# Design review: a minibinder for a bacterial anti-sigma factor antagonist

The target is a bacterial anti-sigma factor antagonist, a type of protein that helps regulate transcription.

Target sequence: MQIAITQHDTIFVLAITGSVDSLNADELTQRFAASTSQGNVHLVADFSLVNYTSSAGLRSLLGAVKSCRLAGGDLRMAAVQPQVKRVLEIAGFTSILKIFPDVRHAVESFTEAA

Starting binder, 73 residues: SMFDDLTREQRKELLALAKALKEDVKEFLEDVIKMKARGEVSDADGEAEMRIARNFIRSLERRMAELERLIRS

Modelled complex:
Amino acid sequence: MQIAITQHDTIFVLAITGSVDSLNADELTQRFAASTSQGNVHLVADFSLVNYTSSAGLRSLLGAVKSCRLAGGDLRMAAVQPQVKRVLEIAGFTSILKIFPDVRHAVESFTEAA
Amino acid sequence: SMFDDLTREQRKELLALAKALKEDVKEFLEDVIKMKARGEVSDADGEAEMRIARNFIRSLERRMAELERLIRS
């Protein structure tokens, strides 16, 4: 799993590549926490290159969502592949996260009404 | 049911996932209650996050019940 961070004004995009599992989900958690601790609380998780997520990956996303929202921001998702989106739907994450077709839409969503 | 096209093994994996997520959300809910009591979040923000967490727990419980039913059928 690899994580690349890019910045779009005050919005941070974490581009995740590969599979998210119990071996690497702590790294994902730490990267989310590093962003929020620096005051960057408007986050986009770009899942365009993520083909699998375990329960550990979902727990990392949940932790980041709670941290962002408690700090007045949000975590939003972009470009989730159909198989991974199915897992999110089954786990109920689509009722608590905003998911967009691509990074551009996710980033723009923060400027339109939070 | 959204689970109808899954194998029995996939349903068991999702049931285990839902149980683990429920425990994580319970911990988050306890954290929000504590932060609200300490004044570390506003009452309005704390109540909103508690409502979201409780609704998600309820949603996970519904999913768990349906998965258990399908696994036994």

The site on the target includes a helical stretch bearing Ser55, Leu58, Arg59, Leu62, Lys66, Arg69 and Leu70. Beside it lie the helical residues Glu89, Ile90 and Ala91, and a loop containing Gly92, Phe93, Ser95 and Ile96.

The binder's first helix runs along the Ser55 to Leu70 stretch. Its second helix reaches the target's loop, and its N-terminal segment lies by target Arg86 and Ile90.

Each variant is built on and compared with the template, meaning the best design so far. All structures and binding effects here come from computation and would need to be confirmed by experiment.

## V25M

V25M is predicted to be very helpful. Val25, in the binder's first helix, touches only target Leu62, whereas methionine keeps that contact and also reaches Lys66. The longer, flexible side chain plausibly suits a surface formed by leucine and the hydrocarbon part of lysine.

Elsewhere, binder Leu14 gains target Ala91, binder Leu21 gains target Leu62, and the backbone of binder Asp24 forms a hydrogen bond with target Lys66. Some packing against target Leu58, Arg59 and Leu70 is lost. This variant becomes the template.

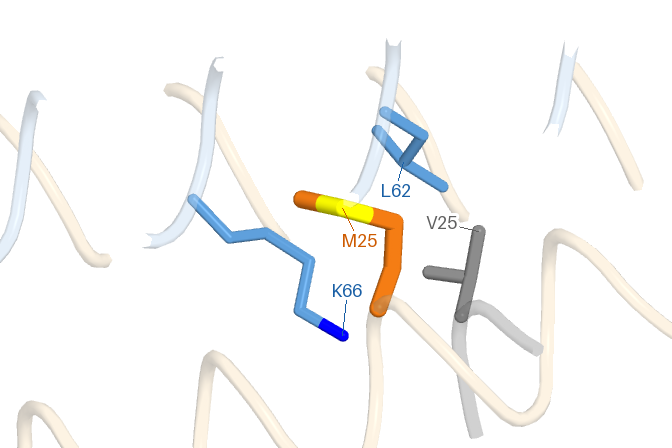
V25M beside target Leu62 and Lys66, with the old side chain in gray, the new one in orange and target residues in blue. Only one of the repeated predictions is pictured each time, with dashes for its possible hydrogen bonds; the description keeps to bonds found in a majority of the models.

## T7S + E9A

Together, T7S and E9A are predicted to be harmless, with no clear gain. Binder position 7 is in the N-terminal loop and position 9 is in the first helix. Neither makes a lasting target contact before or after substitution, which probably explains the indifference. The template is unchanged.

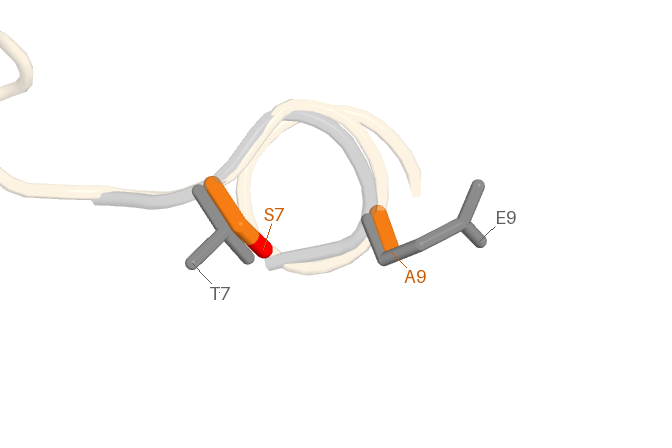
T7S + E9A, with no target residue near enough to draw.

## R63K

The prediction for R63K is strongly harmful. From the binder's second helix, Arg63 forms hydrogen bonds to the backbone of target Glu89 and Ile90 and rests against Gly92. Lysine only packs against Ile90. Binder Met2 gains contact with target Ile90, while binder Leu14 loses target Ala91.

Positive charge alone appears insufficient. Arginine's broad guanidinium group can bridge neighboring backbone carbonyls at a helix end, which the shorter lysine does less readily.

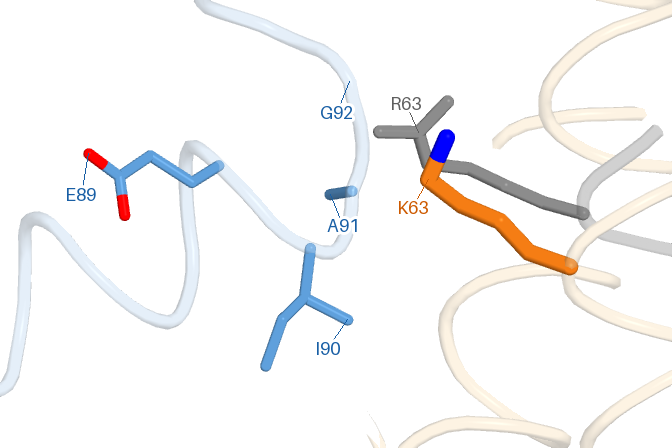
R63K with target Glu89, Ile90, Ala91 and Gly92.

## F28D + R63W

F28D + R63W is expected to be very harmful, and no reliable binding arrangement emerges. In the template, Phe28 in the binder's first helix covers target Lys66 and Leu70. Aspartate removes that nonpolar surface, while tryptophan replaces the arginine that bonds to the target backbone. Either loss could be responsible.

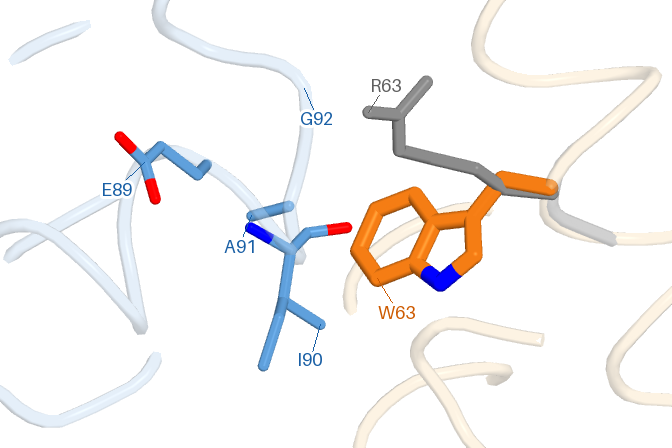
R63W near target Glu89, Ile90, Ala91 and Gly92, with the variant superimposed on the earlier design's pose.

## L21T + R63F

This pair is also predicted to be highly harmful, leaving the binder's placement uncertain. Leu21, in the binder's first helix, normally sits against target Arg59, Leu62 and Phe93. Threonine brings a hydroxyl to that largely nonpolar patch, and phenylalanine at binder position 63 cannot donate side-chain hydrogen bonds. Their effects cannot be separated.

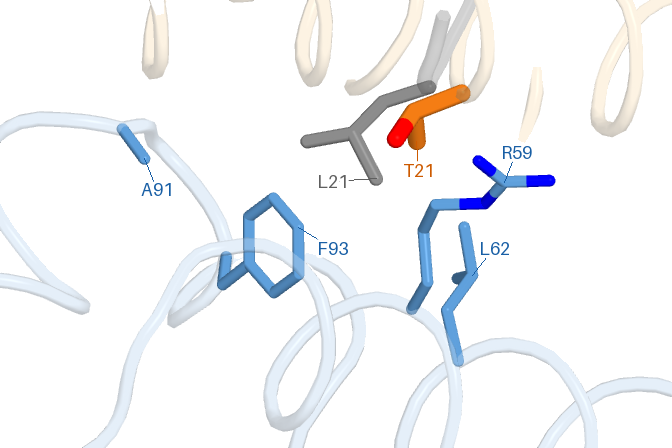
L21T with target Arg59, Leu62, Ala91 and Phe93.

## L14Y + F56V

A large harmful effect is predicted for L14Y + F56V, and the modelled complex is unreliable. In the template, Leu14 of the first helix touches target Ile90 and Ala91, and Phe56 of the second touches target Leu62, Gly92 and Ile96. Tyrosine may crowd the former spot and valine may underfill the latter, but neither substitution is isolated here.

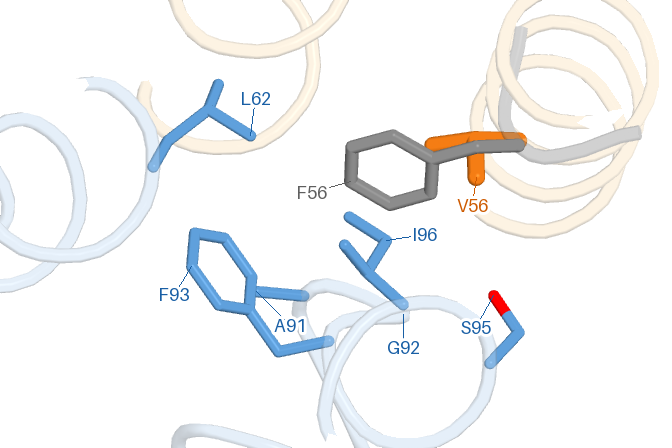
F56V with target Leu62, Ala91, Gly92, Phe93, Ser95 and Ile96.

## F28L

On its own, F28L is predicted to be very harmful. Binder Phe28 spans target Lys66 and Leu70, whereas leucine contacts Leu62 and Lys66 and misses Leu70. Binder Leu14, Ala20 and Asp24 also lose contacts, although Met2 and Leu17 gain some. Being hydrophobic seems insufficient at this position, where the ring's reach and flat face probably help seat the helix.

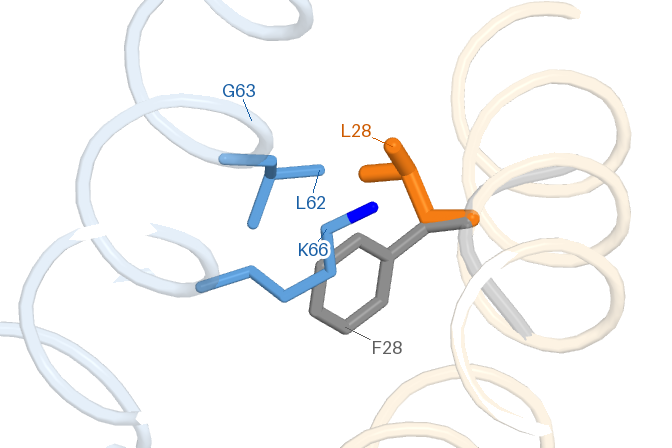
F28L with target Leu62, Gly63 and Lys66, the old binder superimposed on the new pose.

## L17V

Shortening binder Leu17 to valine is predicted to be strongly harmful. This first-helix leucine lies against target Ser55 and Arg59, and valine retains only Ser55. Farther along, binder Asp31 loses target Leu70. Valine probably lacks the reach to cover the arginine side chain, and its branching near the backbone is less favorable in a helix.

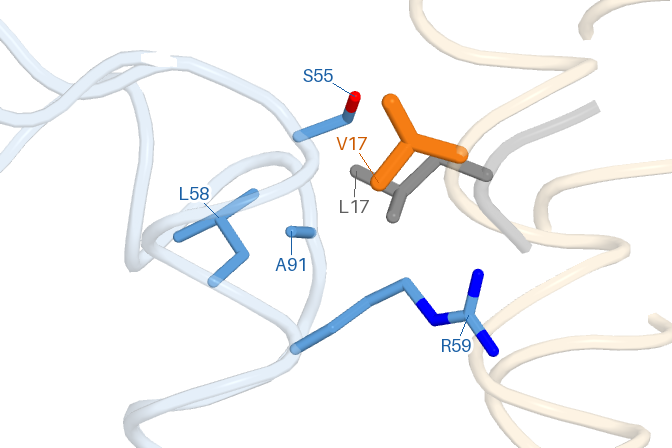
L17V with target Ser55, Leu58, Arg59 and Ala91.

## F56Y

F56Y is predicted to be harmful. Tyrosine keeps the binder's contacts with target Gly92 and Ile96 and adds a hydrogen bond to the Ala91 backbone, but gives up Leu62. Binder Leu14 and Asp31 lose target Ala91 and Leu70, respectively. The new bond apparently does not repay the cost of fitting a hydroxyl into this mostly nonpolar site.

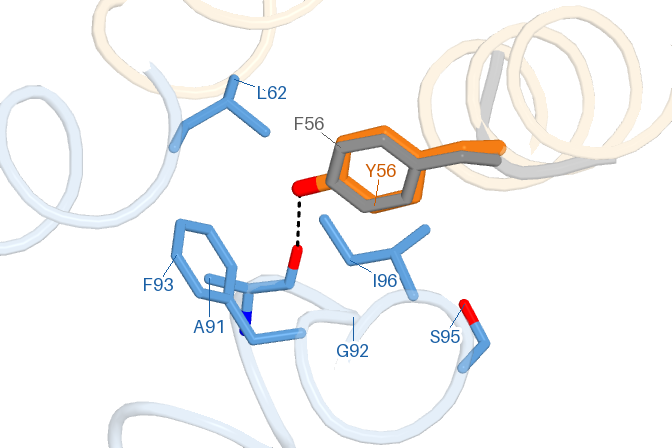
F56Y with target Leu62, Ala91, Gly92, Phe93, Ser95 and Ile96.

## F56M

With methionine at binder position 56, the predicted effect is severely harmful. No dependable pose remains to compare with phenylalanine's packing against target Leu62, Gly92 and Ile96. A narrow, flexible chain may be a poor substitute for a rigid ring here.

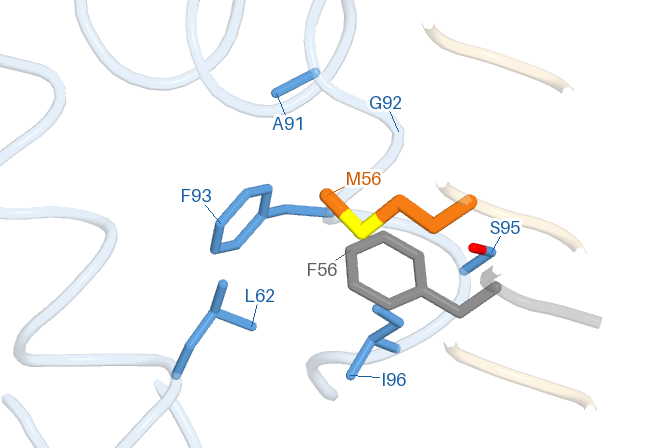
F56M with target Leu62, Ala91, Gly92, Phe93, Ser95 and Ile96.

## F56L

F56L is likewise expected to be very harmful, and the binder again has no convincing placement. Leucine is hydrophobic and suits a helix, so the result suggests that the space by target Leu62, Gly92 and Ile96 calls for the size and flatness of an aromatic ring.

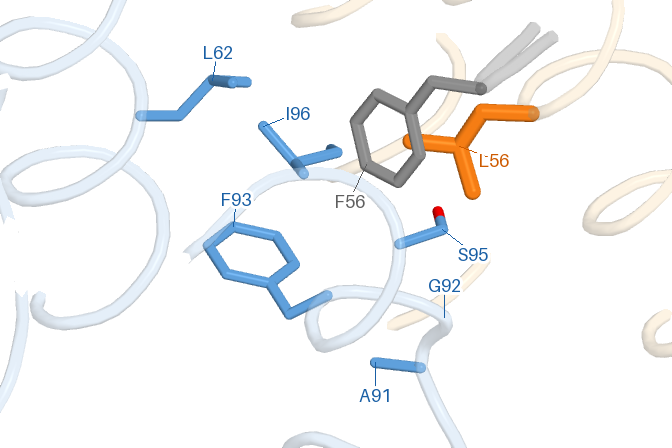
F56L with target Leu62, Ala91, Gly92, Phe93, Ser95 and Ile96.

## M2F

M2F carries a strongly harmful prediction. Met2, in the binder's N-terminal loop, only grazes target Arg86, Glu89 and Ile90, and phenylalanine makes no persistent contact. Binder Asp31 also loses target Leu70. These small changes do not explain so large an effect.

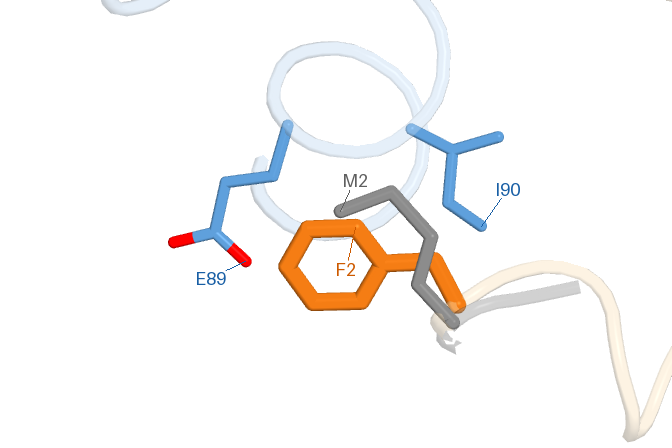
M2F with target Glu89 and Ile90.

## D31N

Replacing binder Asp31 with asparagine is predicted to be harmful. The aspartate, late in the first helix, touches target Leu70. Asparagine has no stable target contact, and binder Ala20 loses target Arg59. The negative charge may suit the nearby target Lys66 and Arg69, although no salt bridge from Asp31 is seen to support this.

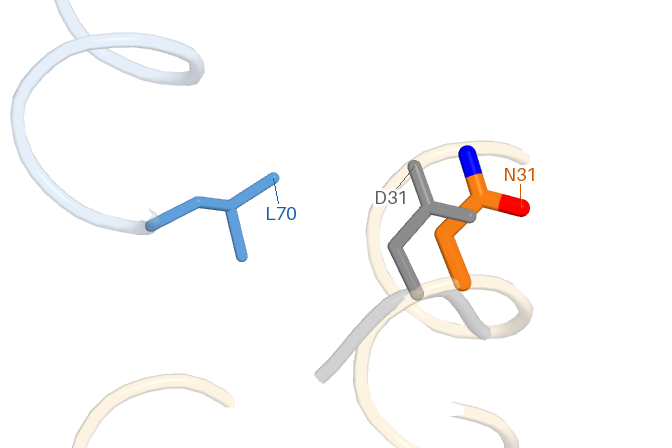
D31N with target Leu70.

## L21V + L60Q

The combination L21V + L60Q is predicted to be helpful. Valine at binder position 21 keeps target Leu62 and Phe93 but releases Arg59. In the second helix, Leu60 scarcely reaches target Ala91, whereas glutamine forms a hydrogen bond to its backbone. Binder Met2 gains target Ile90, and binder Phe56 loses target Leu62 and Gly92, now resting on Phe93 and Ile96.

An amide may suit the exposed backbone better than leucine does, but neither substitution is tested alone. This variant becomes the template, carrying V25M + L21V + L60Q.

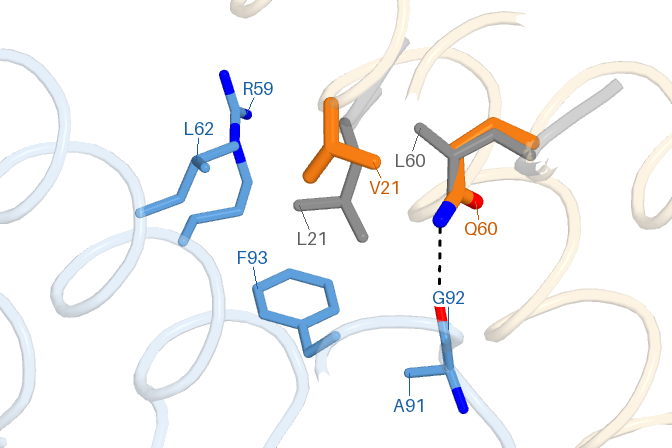
L21V + L60Q with target Arg59, Leu62, Ala91, Gly92 and Phe93.

## L17F + I52T

Against the new template, L17F + I52T is predicted to be harmful. Phenylalanine at binder position 17 keeps target Ser55 and Arg59 and adds Leu58 and Phe93. Position 52, in the second helix, only brushes target Arg69 and Ile96 with either side chain.

Meanwhile, binder Leu14 loses target Ala91, binder Ala20 loses target Arg59, and binder Asp24 loses its hydrogen bond to target Lys66. The larger ring may displace the first helix, though this pair alone cannot establish that.

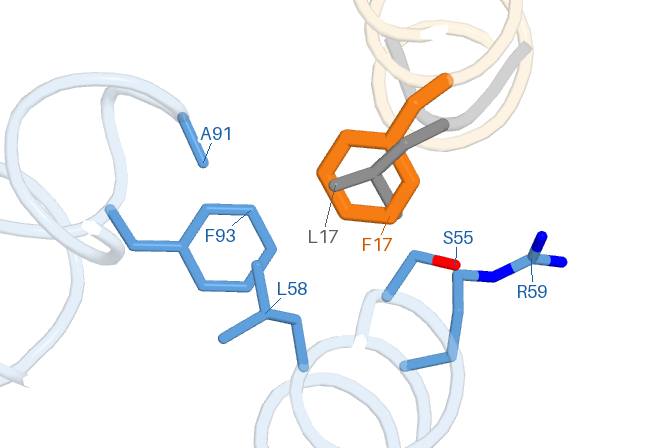
L17F with target Ser55, Leu58, Arg59, Ala91 and Phe93.

## L17Q + F28D

For L17Q + F28D, the predicted effect is very harmful. Binder Gln17 trades packing against target Ser55 and Arg59 for a hydrogen bond to Ser55. Binder Asp28 keeps target Lys66 and forms a salt bridge with it, but loses the ring's contacts with Arg69 and Leu70. Binder Leu14, Ala20 and Val21 lose packing too. The new polar bonds apparently cannot replace the nonpolar coverage, though each substitution's share is unknown.

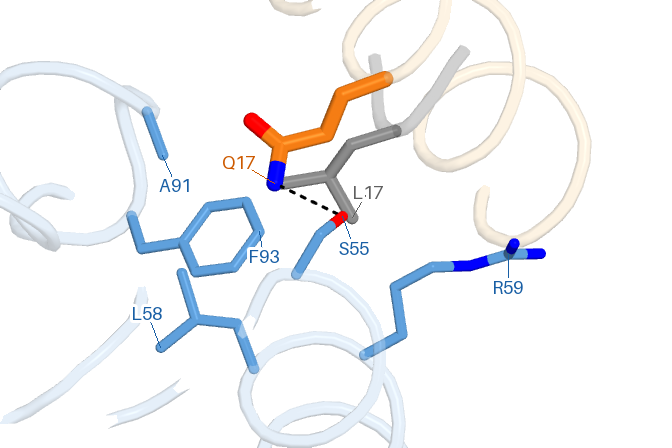
L17Q with target Ser55, Leu58, Arg59, Ala91 and Phe93.

## L17F

L17F alone is predicted to be harmful. The ring again adds target Leu58 and Phe93, and binder Leu14, Ala20 and Asp24 lose the same contacts as before. I52T is therefore not needed to produce those losses. Extra packing at one position seems to come at the expense of the fit along the helix.

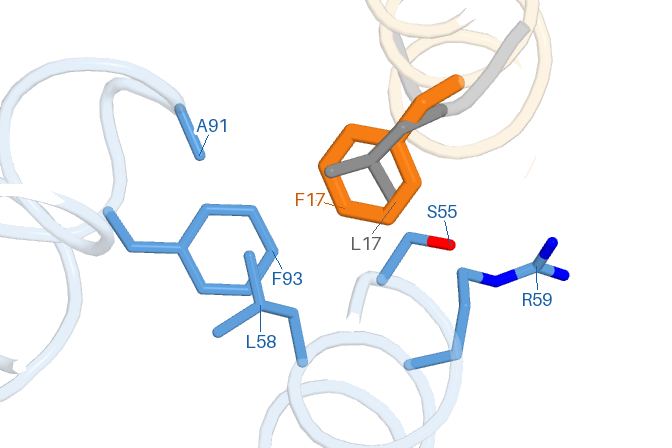
L17F as a single substitution, with target Ser55, Leu58, Arg59, Ala91 and Phe93.

## F56L with Val21 and Gln60

On this template, F56L is predicted to be highly harmful. Binder Phe56 contacts target Phe93 and Ile96, while leucine retains only Ile96. Binder Asp24 gains target Leu62 without making up the difference. As on the earlier template, leucine seems unable to fill the ring's place.

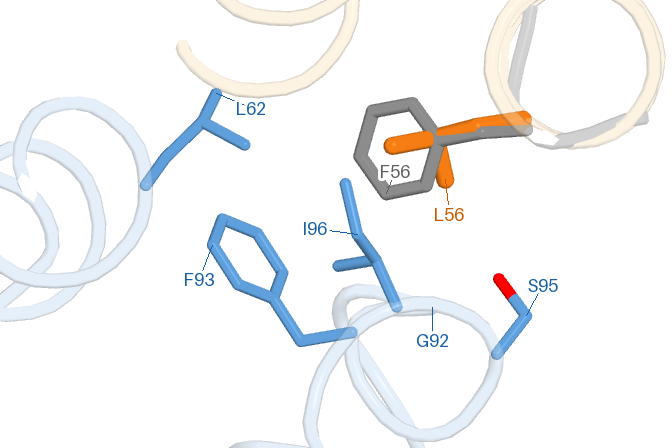
F56L with target Leu62, Gly92, Phe93, Ser95 and Ile96.

## The best design and what the target favors

The best design is V25M + L21V + L60Q. It is predicted to bind much better than the starting design, and its interface is modelled with confidence.

Final sequence: SMFDDLTREQRKELLALAKAVKEDMKEFLEDVIKMKARGEVSDADGEAEMRIARNFIRSQERRMAELERLIRS

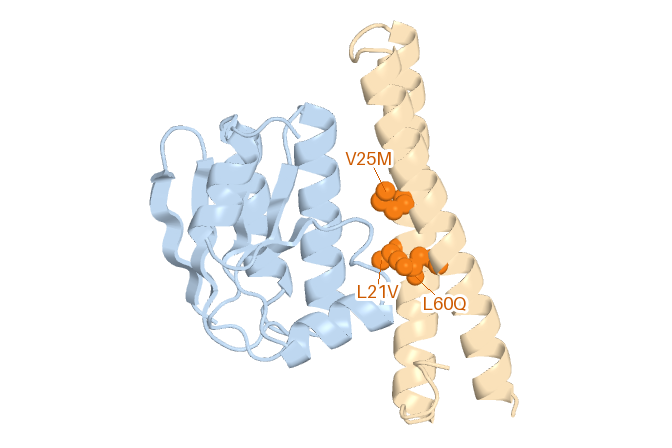
The final complex, with the target in pale blue, the binder in pale orange and the substituted side chains as orange spheres.

Along the binder's first helix, the predictions favor nonpolar side chains of well-matched size. Leucine at 17 suits target Ser55 and Arg59, methionine at 25 spans target Leu62 and Lys66, and phenylalanine at 28 covers target Lys66, Arg69 and Leu70. Binder Leu14 and Val21 add packing, and binder Asp24 bonds to target Arg59 and Lys66. Asp31 and Met2 are worth keeping, for less clear reasons.

On the second helix, the predictions favor phenylalanine at 56 against target Phe93 and Ile96, and arginine at 63 to bond to the target backbone at Ile90. Glutamine at 60 bonds to the target's Ala91 backbone, though its support comes only in combination with Val21.

The predictions argue against shrinking or enlarging Leu17, replacing either Phe28 or Phe56, or treating lysine as equivalent to Arg63. They also discourage giving up well-fitted nonpolar packing for a new hydrogen bond or salt bridge.